Scientist: The target is an MSP domain-containing protein from Thermoprotei: MGVPEISIERTRSGIRITNRSRDRVRIISVSLSYRYTVASTSSRSDQPYASRIGSEKSSLMRDLDPGSSIDIDFDLPEMLVSAEVVVERGKERHVVSRSFV

The starting nanobody, numbered sequentially along its chain, is: QLQLQESGPGLVKPSETLSLTCTVSGGPVVGLFSAASWIRQPPGKGLEWIGHIDPSGSTNYNPSLENRVTISVDTSKNQFSLKLSSVTAADTAVYYCARGPPLRLGIGLASYRGQGTLVTVSS

Modelled complex:
Amino acid sequence: MGVPEISIERTRSGIRITNRSRDRVRIISVSLSYRYTVASTSSRSDQPYASRIGSEKSSLMRDLDPGSSIDIDFDLPEMLVSAEVVVERGKERHVVSRSFV
Amino acid sequence: QLQLQESGPGLVKPSETLSLTCTVSGGPVVGLFSAASWIRQPPGKGLEWIGHIDPSGSTNYNPSLENRVTISVDTSKNQFSLKLSSVTAADTAVYYCARGPPLRLGIGLASYRGQGTLVTVSS
């Protein structure tokens, strides 16, 4: 069997992962990459801010029935760069990725 | 929609414990990819990250403050708190609570942040 059809959409409050396959799957983990800005500690204002890329991974271990969705909150969803979801169907694991840029 | 509000005493005596609470509305205190954070700005200085607590309950503190800082969560009241012990005049600052990605030693300028509360340490 091929990779289960999983969609990943950015929402106003984070992302939504939908199981569009005909099989129950388990969401093992979600990794989010995001842009963020930090204030400079310099007393000069010619470089007041720096931009960075962050990444966070969370283990979910949550079953998702066919047609069902799970919403995952992320503050400032507009800063998301990409998502990577590890899913399990039966004994096989698959990586599903989505870029938001 | 997420809103944060600091509360606590505006005046604290030296050597005592500064105690602040942040009440979160419009969402949970912490999310799967969010941390509840405290930051401060001393008069005339830049913002300083104090620390954060993540949804697993793990805390990370600014190394310069870590011996004196405790951050905790009360999910039943949708609040998180800061305790800073053994304060001195150097701890006088505007204190902000914040919610956003778990940024170490950084302040996300687009993070949700309260209005701030001035805490003065004075005899």

Colleague: All structures, and every verdict on whether binding rises, falls or holds, are computed rather than measured.

Scientist: In the binder's CDR3, R99 forms a salt bridge with target D75. What does R99L do?

Colleague: It underperforms the start in silico, with no reliable pose. Leucine cannot pair with a carboxylate, which probably explains the loss.

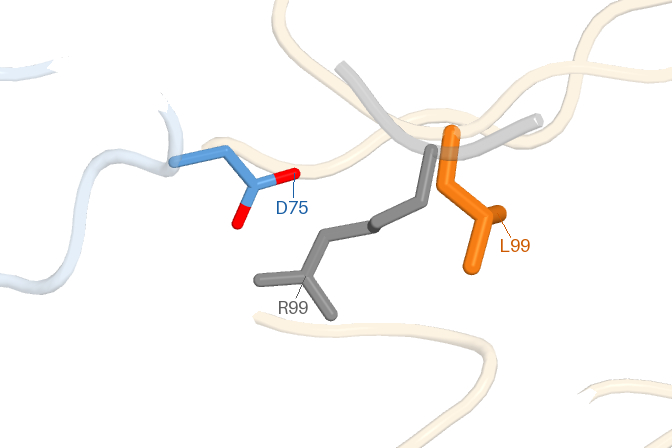
R99L beside target D75, with the old side chain gray, the new one orange and target residues blue. Throughout, dashed lines are the polar contacts of just the one model drawn; a bond that most other predictions lack is treated as absent in the text.

Scientist: And R99G+A110S, where A110 grazes target L76 and M79?

Colleague: This also underperforms, and its placement is uncertain. Glycine offers D75 no side chain, though either mutation could be responsible.

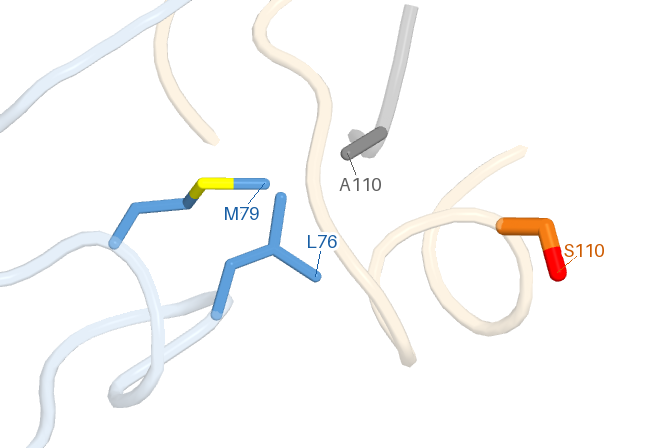
A110S laid onto the earlier pose, near target L76 and M79.

Scientist: What about S34K+I107Y? S34 in CDR1 brushes target D75, and I107 in CDR3 skims target T37, V38 and A39.

Colleague: It performs about level with the start, which remains the working design. K34 forms salt bridges with target D73 and D75, and Y107 makes a backbone hydrogen bond with target T37, while binder F33 loses target K57. The added bonds bring no evident net gain.

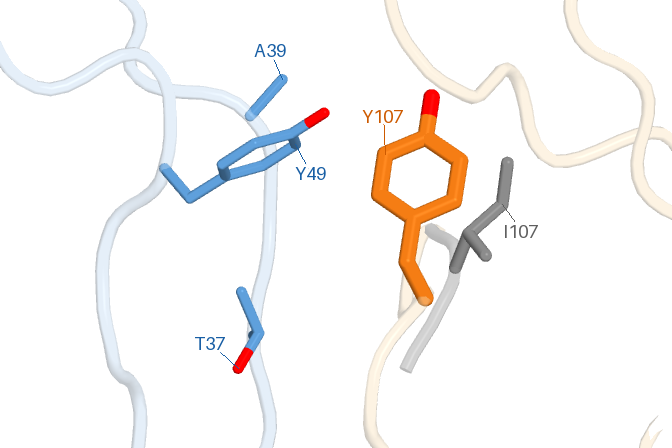
I107Y with target T37, A39 and Y49.

Scientist: G100's backbone hydrogen-bonds to target D75, and G108 just reaches target T37. How does G100A+G108L fare?

Colleague: It underperforms, without a dependable pose. CDR3 may need the flexibility or small size of one or both glycines.

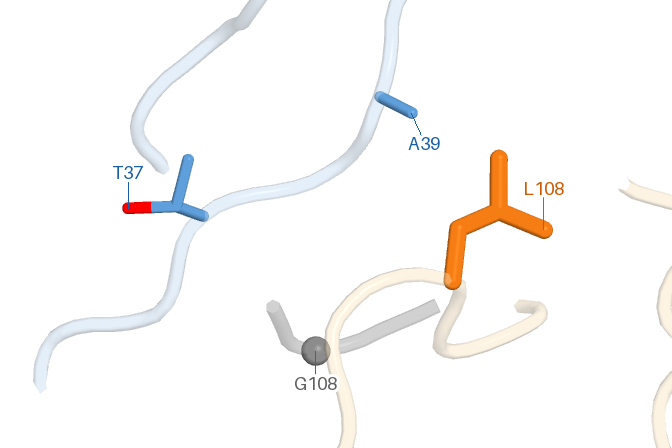
G108L laid onto the earlier pose, near target T37 and A39.

Scientist: P101 rests against target Y34 and F74. What happens with P101V?

Colleague: The variant underperforms and cannot be placed confidently. Valine is also hydrophobic, so proline's ring shape or backbone restraint probably matters.

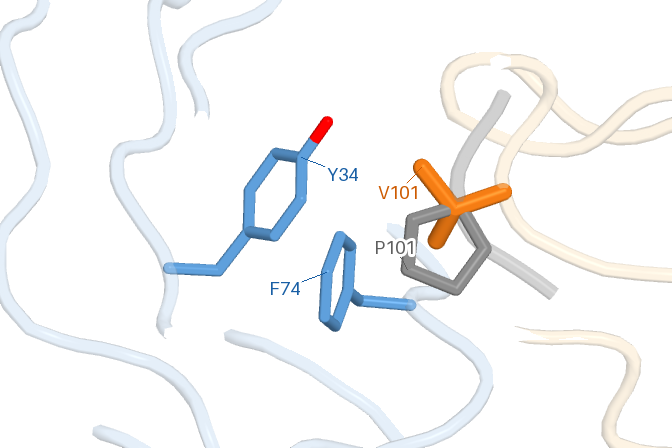
P101V with target Y34 and F74.

Scientist: F33M+R99K changes the D75 partner and CDR1's F33, which contacts target V30, L32, E56, K57, S58, I72 and F74. The result?

Colleague: It underperforms, with no trustworthy pose. Keeping hydrophobicity and charge is apparently insufficient, though the two effects cannot be separated.

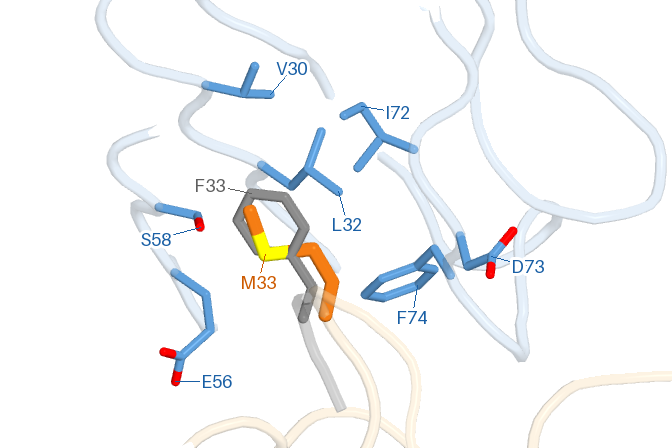
F33M with target V30, L32, E56, S58, I72, D73 and F74.

Scientist: And R99I+A110R, at the salt bridge and the light contact with target L76 and M79?

Colleague: This pair underperforms too, leaving the pose unresolved. An arginine at 110 seemingly cannot stand in for the one at 99.

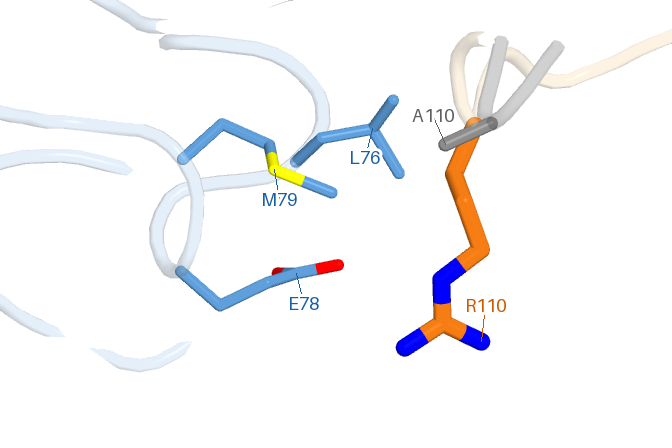
A110R laid onto the earlier pose, near target L76, E78 and M79.

Scientist: What of R99S+P101Y, replacing the partners of target D75, Y34 and F74?

Colleague: It underperforms, and no convincing complex emerges. Serine may be too short to reach D75, or tyrosine too bulky for proline's place.

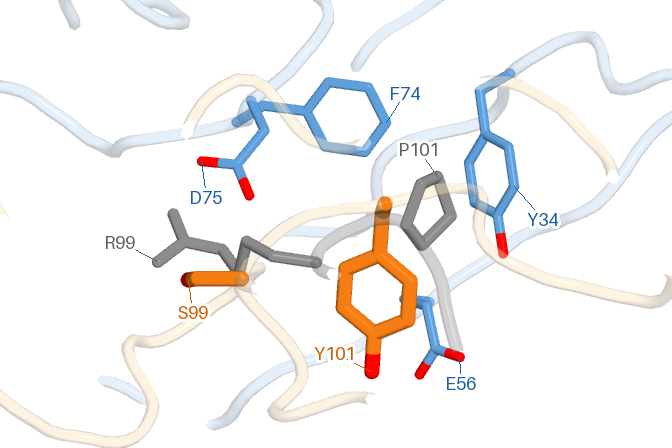
R99S+P101Y with target Y34, E56, F74 and D75.

Scientist: P55 in CDR2 has no stable target contact, and I107 skims target T37 to A39. What does P55H+I107Q give?

Colleague: It outperforms the start by a wide margin and becomes the working design. H55 only brushes target S58, and Q107 target Y36, but CDR3's contacts shift. Binder P101 and L103 now lie against target E56, with L103 adding a backbone hydrogen bond to it. Binder P102, L103 and L109 respectively lose target E56, Y36 and a backbone bond to T37. The gain may come from this resettling, through either mutation or both.

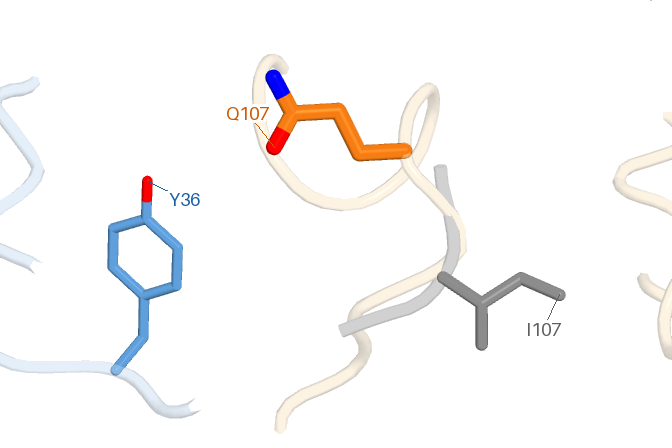
I107Q near target Y36, with the old binder laid onto the new pose.

Scientist: R104 hydrogen-bonds to target Y34 and lies against it and Y36, while Y112 contacts target D75 and L76. How about R104T+Y112L?

Colleague: That outperforms the working design and is carried forward. T104 keeps Y36, and L112 keeps D75. Binder Q107 gains a hydrogen bond to target Y36, and L103 trades packing against target E56 for G54. A smaller residue at 104 might let the loop settle better.

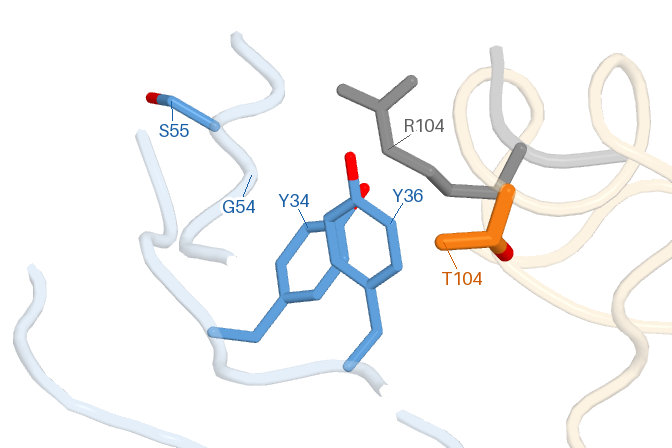
R104T with target Y34, Y36, G54 and S55.

Scientist: G106 has no lasting target contact, and L112 touches target D75. What comes of G106R+L112Y?

Colleague: It outperforms in silico, so both mutations stay. R106 finds no steady partner, and the restored tyrosine still touches D75. The contacts don't explain this gain.

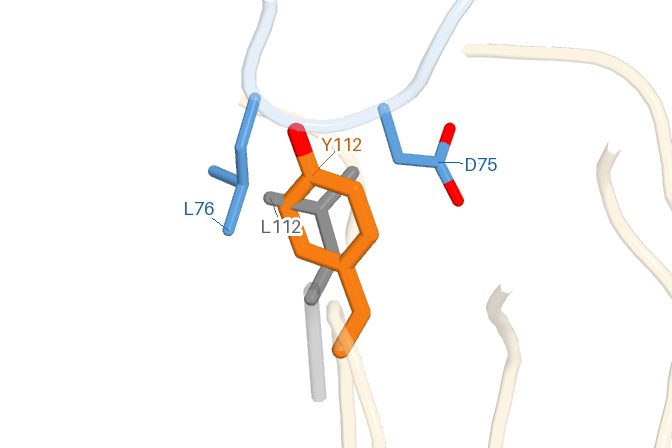
L112Y with target D75 and L76.

Scientist: R99 presses against target D75 and holds its salt bridge. What about R99H?

Colleague: Histidine outperforms arginine here and joins the working design. It hydrogen-bonds to D75, as does binder G100's backbone again, while binder L32 and Y112 regain target L60 and L76. A compact polar partner may seat the loop better, and a salt bridge appears dispensable in this background.

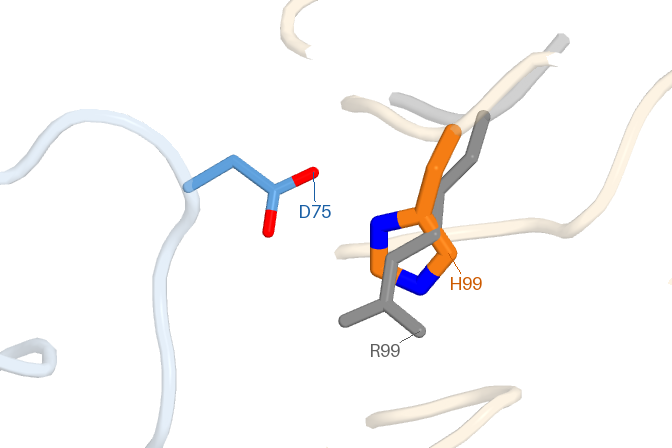
R99H with target D75.

Scientist: In CDR1, P28 sits against target D73 and S34 grazes target D75. How does P28N+S34K do?

Colleague: It underperforms badly. N28 hydrogen-bonds to D73 and K34 forms a salt bridge with D75, but binder H99 and G100 lose their bonds to D75, and Y112 loses target L76. Lysine was tolerated in the earlier pairing, so it may compete specifically with the H99 arrangement, or losing proline may be the cost.

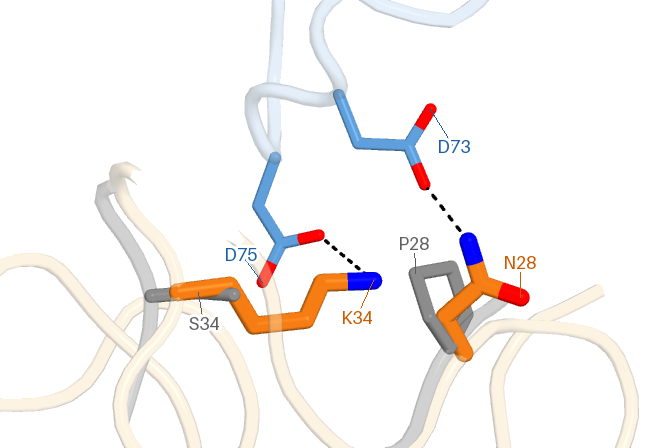
P28N+S34K with target D73 and D75.

Scientist: T104 now contacts target Y34 and Y36, and Q107 hydrogen-bonds to Y36. And T104L+Q107N?

Colleague: It roughly matches the working design, which stays unchanged. L104 covers both tyrosines, N107 has no consistent contact, and binder L103 loses Y36. The glutamine's bond may be optional, or leucine may compensate.

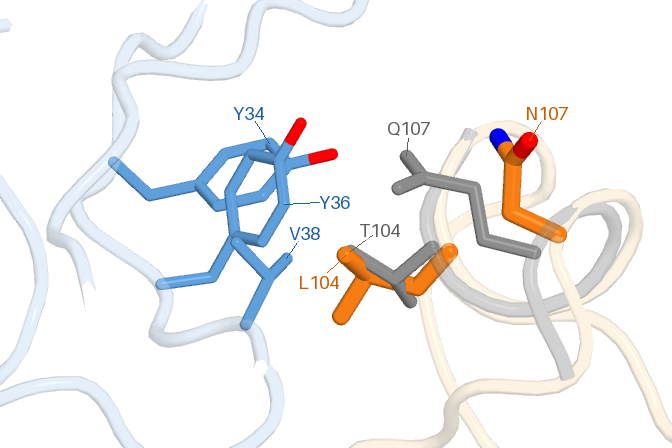
T104L+Q107N with target Y34, Y36 and V38.

Scientist: P101 meets target Y34, E56 and F74, and S111 meets target D75 and L76. What does P101L+S111Y do?

Colleague: The variant underperforms by a large margin. Y111 keeps serine's partners and binder L109 gains target V38, but L101 and P102 lose E56, L103 loses its backbone bond there, and T104 loses target Y34. Together with P101V, this suggests that proline shapes the loop, although Y111 may contribute.

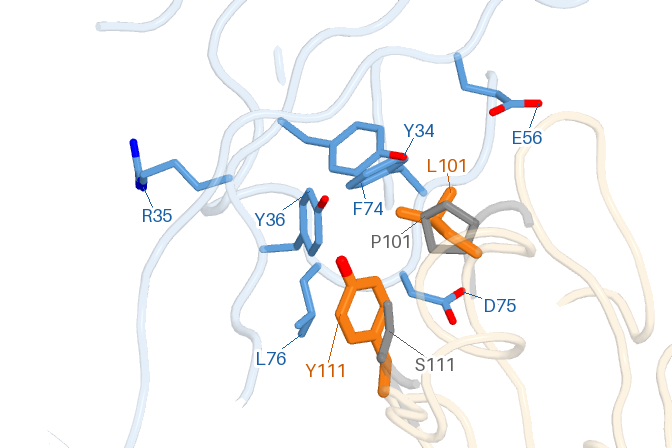
P101L+S111Y with target Y34, R35, Y36, E56, F74, D75 and L76.

Scientist: Binder L32 contacts target S58, L60 and I72, with a backbone bond to S58. What about L32W+P101R, which also replaces that proline?

Colleague: It underperforms heavily. W32 leaves S58 and lies against target L60, R62, I70 and I72. R101 hydrogen-bonds to target Y34 but loses F74. Binder P102 loses target E56, and L103 loses its E56 bond and target Y36. Either larger side chain could be displacing its loop.

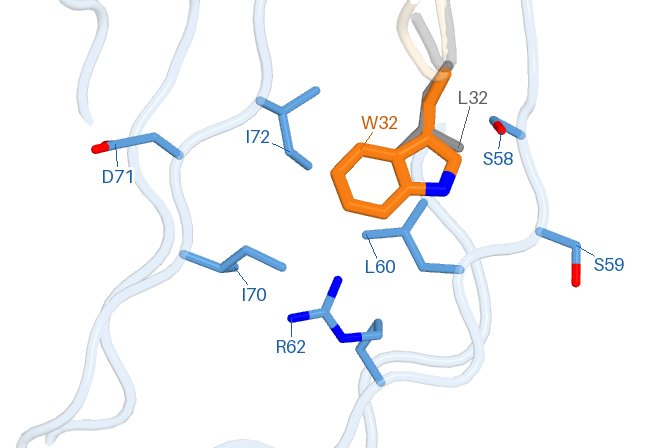
L32W with target S58, S59, L60, R62, I70, D71 and I72.

Scientist: And F33L+P102H? F33 occupies the patch around target V30, L32, I72 and F74, and P102 touches target E56.

Colleague: It underperforms sharply, with no credible pose. Leucine may underfill the patch, or histidine may disturb CDR3.

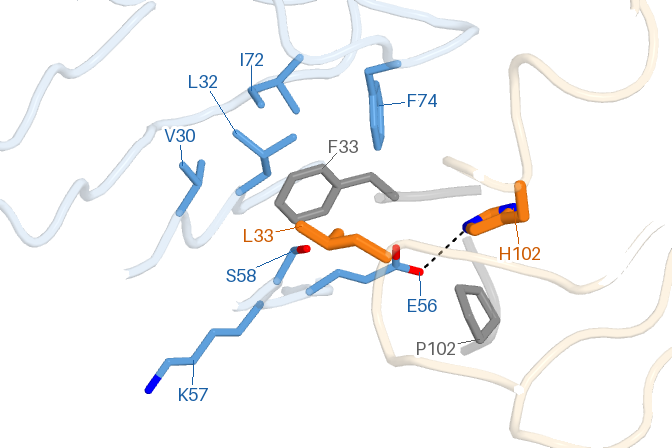
F33L+P102H with target V30, L32, E56, K57, S58, I72 and F74.

Scientist: Which design ranks highest overall?

Colleague: The one carrying P55H+R99H+R104T+G106R+I107Q, which far outperforms the start in silico: QLQLQESGPGLVKPSETLSLTCTVSGGPVVGLFSAASWIRQPPGKGLEWIGHIDHSGSTNYNPSLENRVTISVDTSKNQFSLKLSSVTAADTAVYYCAHGPPLTLRQGLASYRGQGTLVTVSS

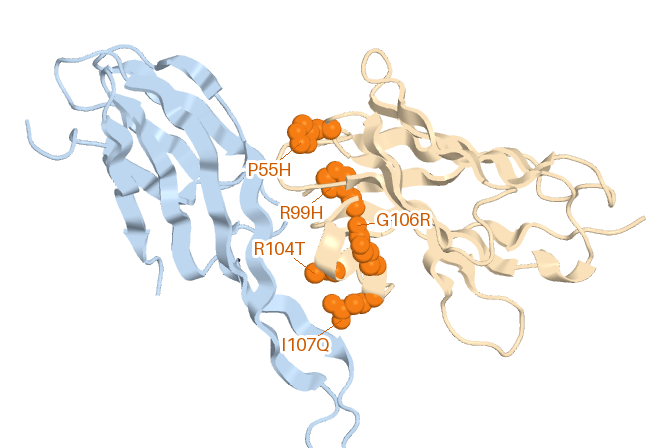
The final complex, with the target pale blue, the binder pale orange and side chains differing from the start as orange spheres.

Scientist: So what does this target want from a binder?

Colleague: In CDR1, the predictions favor leucine at 32 and phenylalanine at 33 against the hydrophobic surface around target I72, though neither was changed alone. In CDR3, they favor proline at 101 against target Y34 and F74, with L103's backbone bonded to target E56. Target D75 is best served by histidine at 99 and G100's backbone, with Y112 alongside. Near target Y36 there is more latitude, with threonine and glutamine at 104 and 107 doing about as well as leucine and asparagine.

The predictions discourage replacing binder P101, putting an aliphatic residue at 99 and, less certainly, giving up F33's ring. They also caution against adding polar contacts at the expense of the existing bonds to target D75.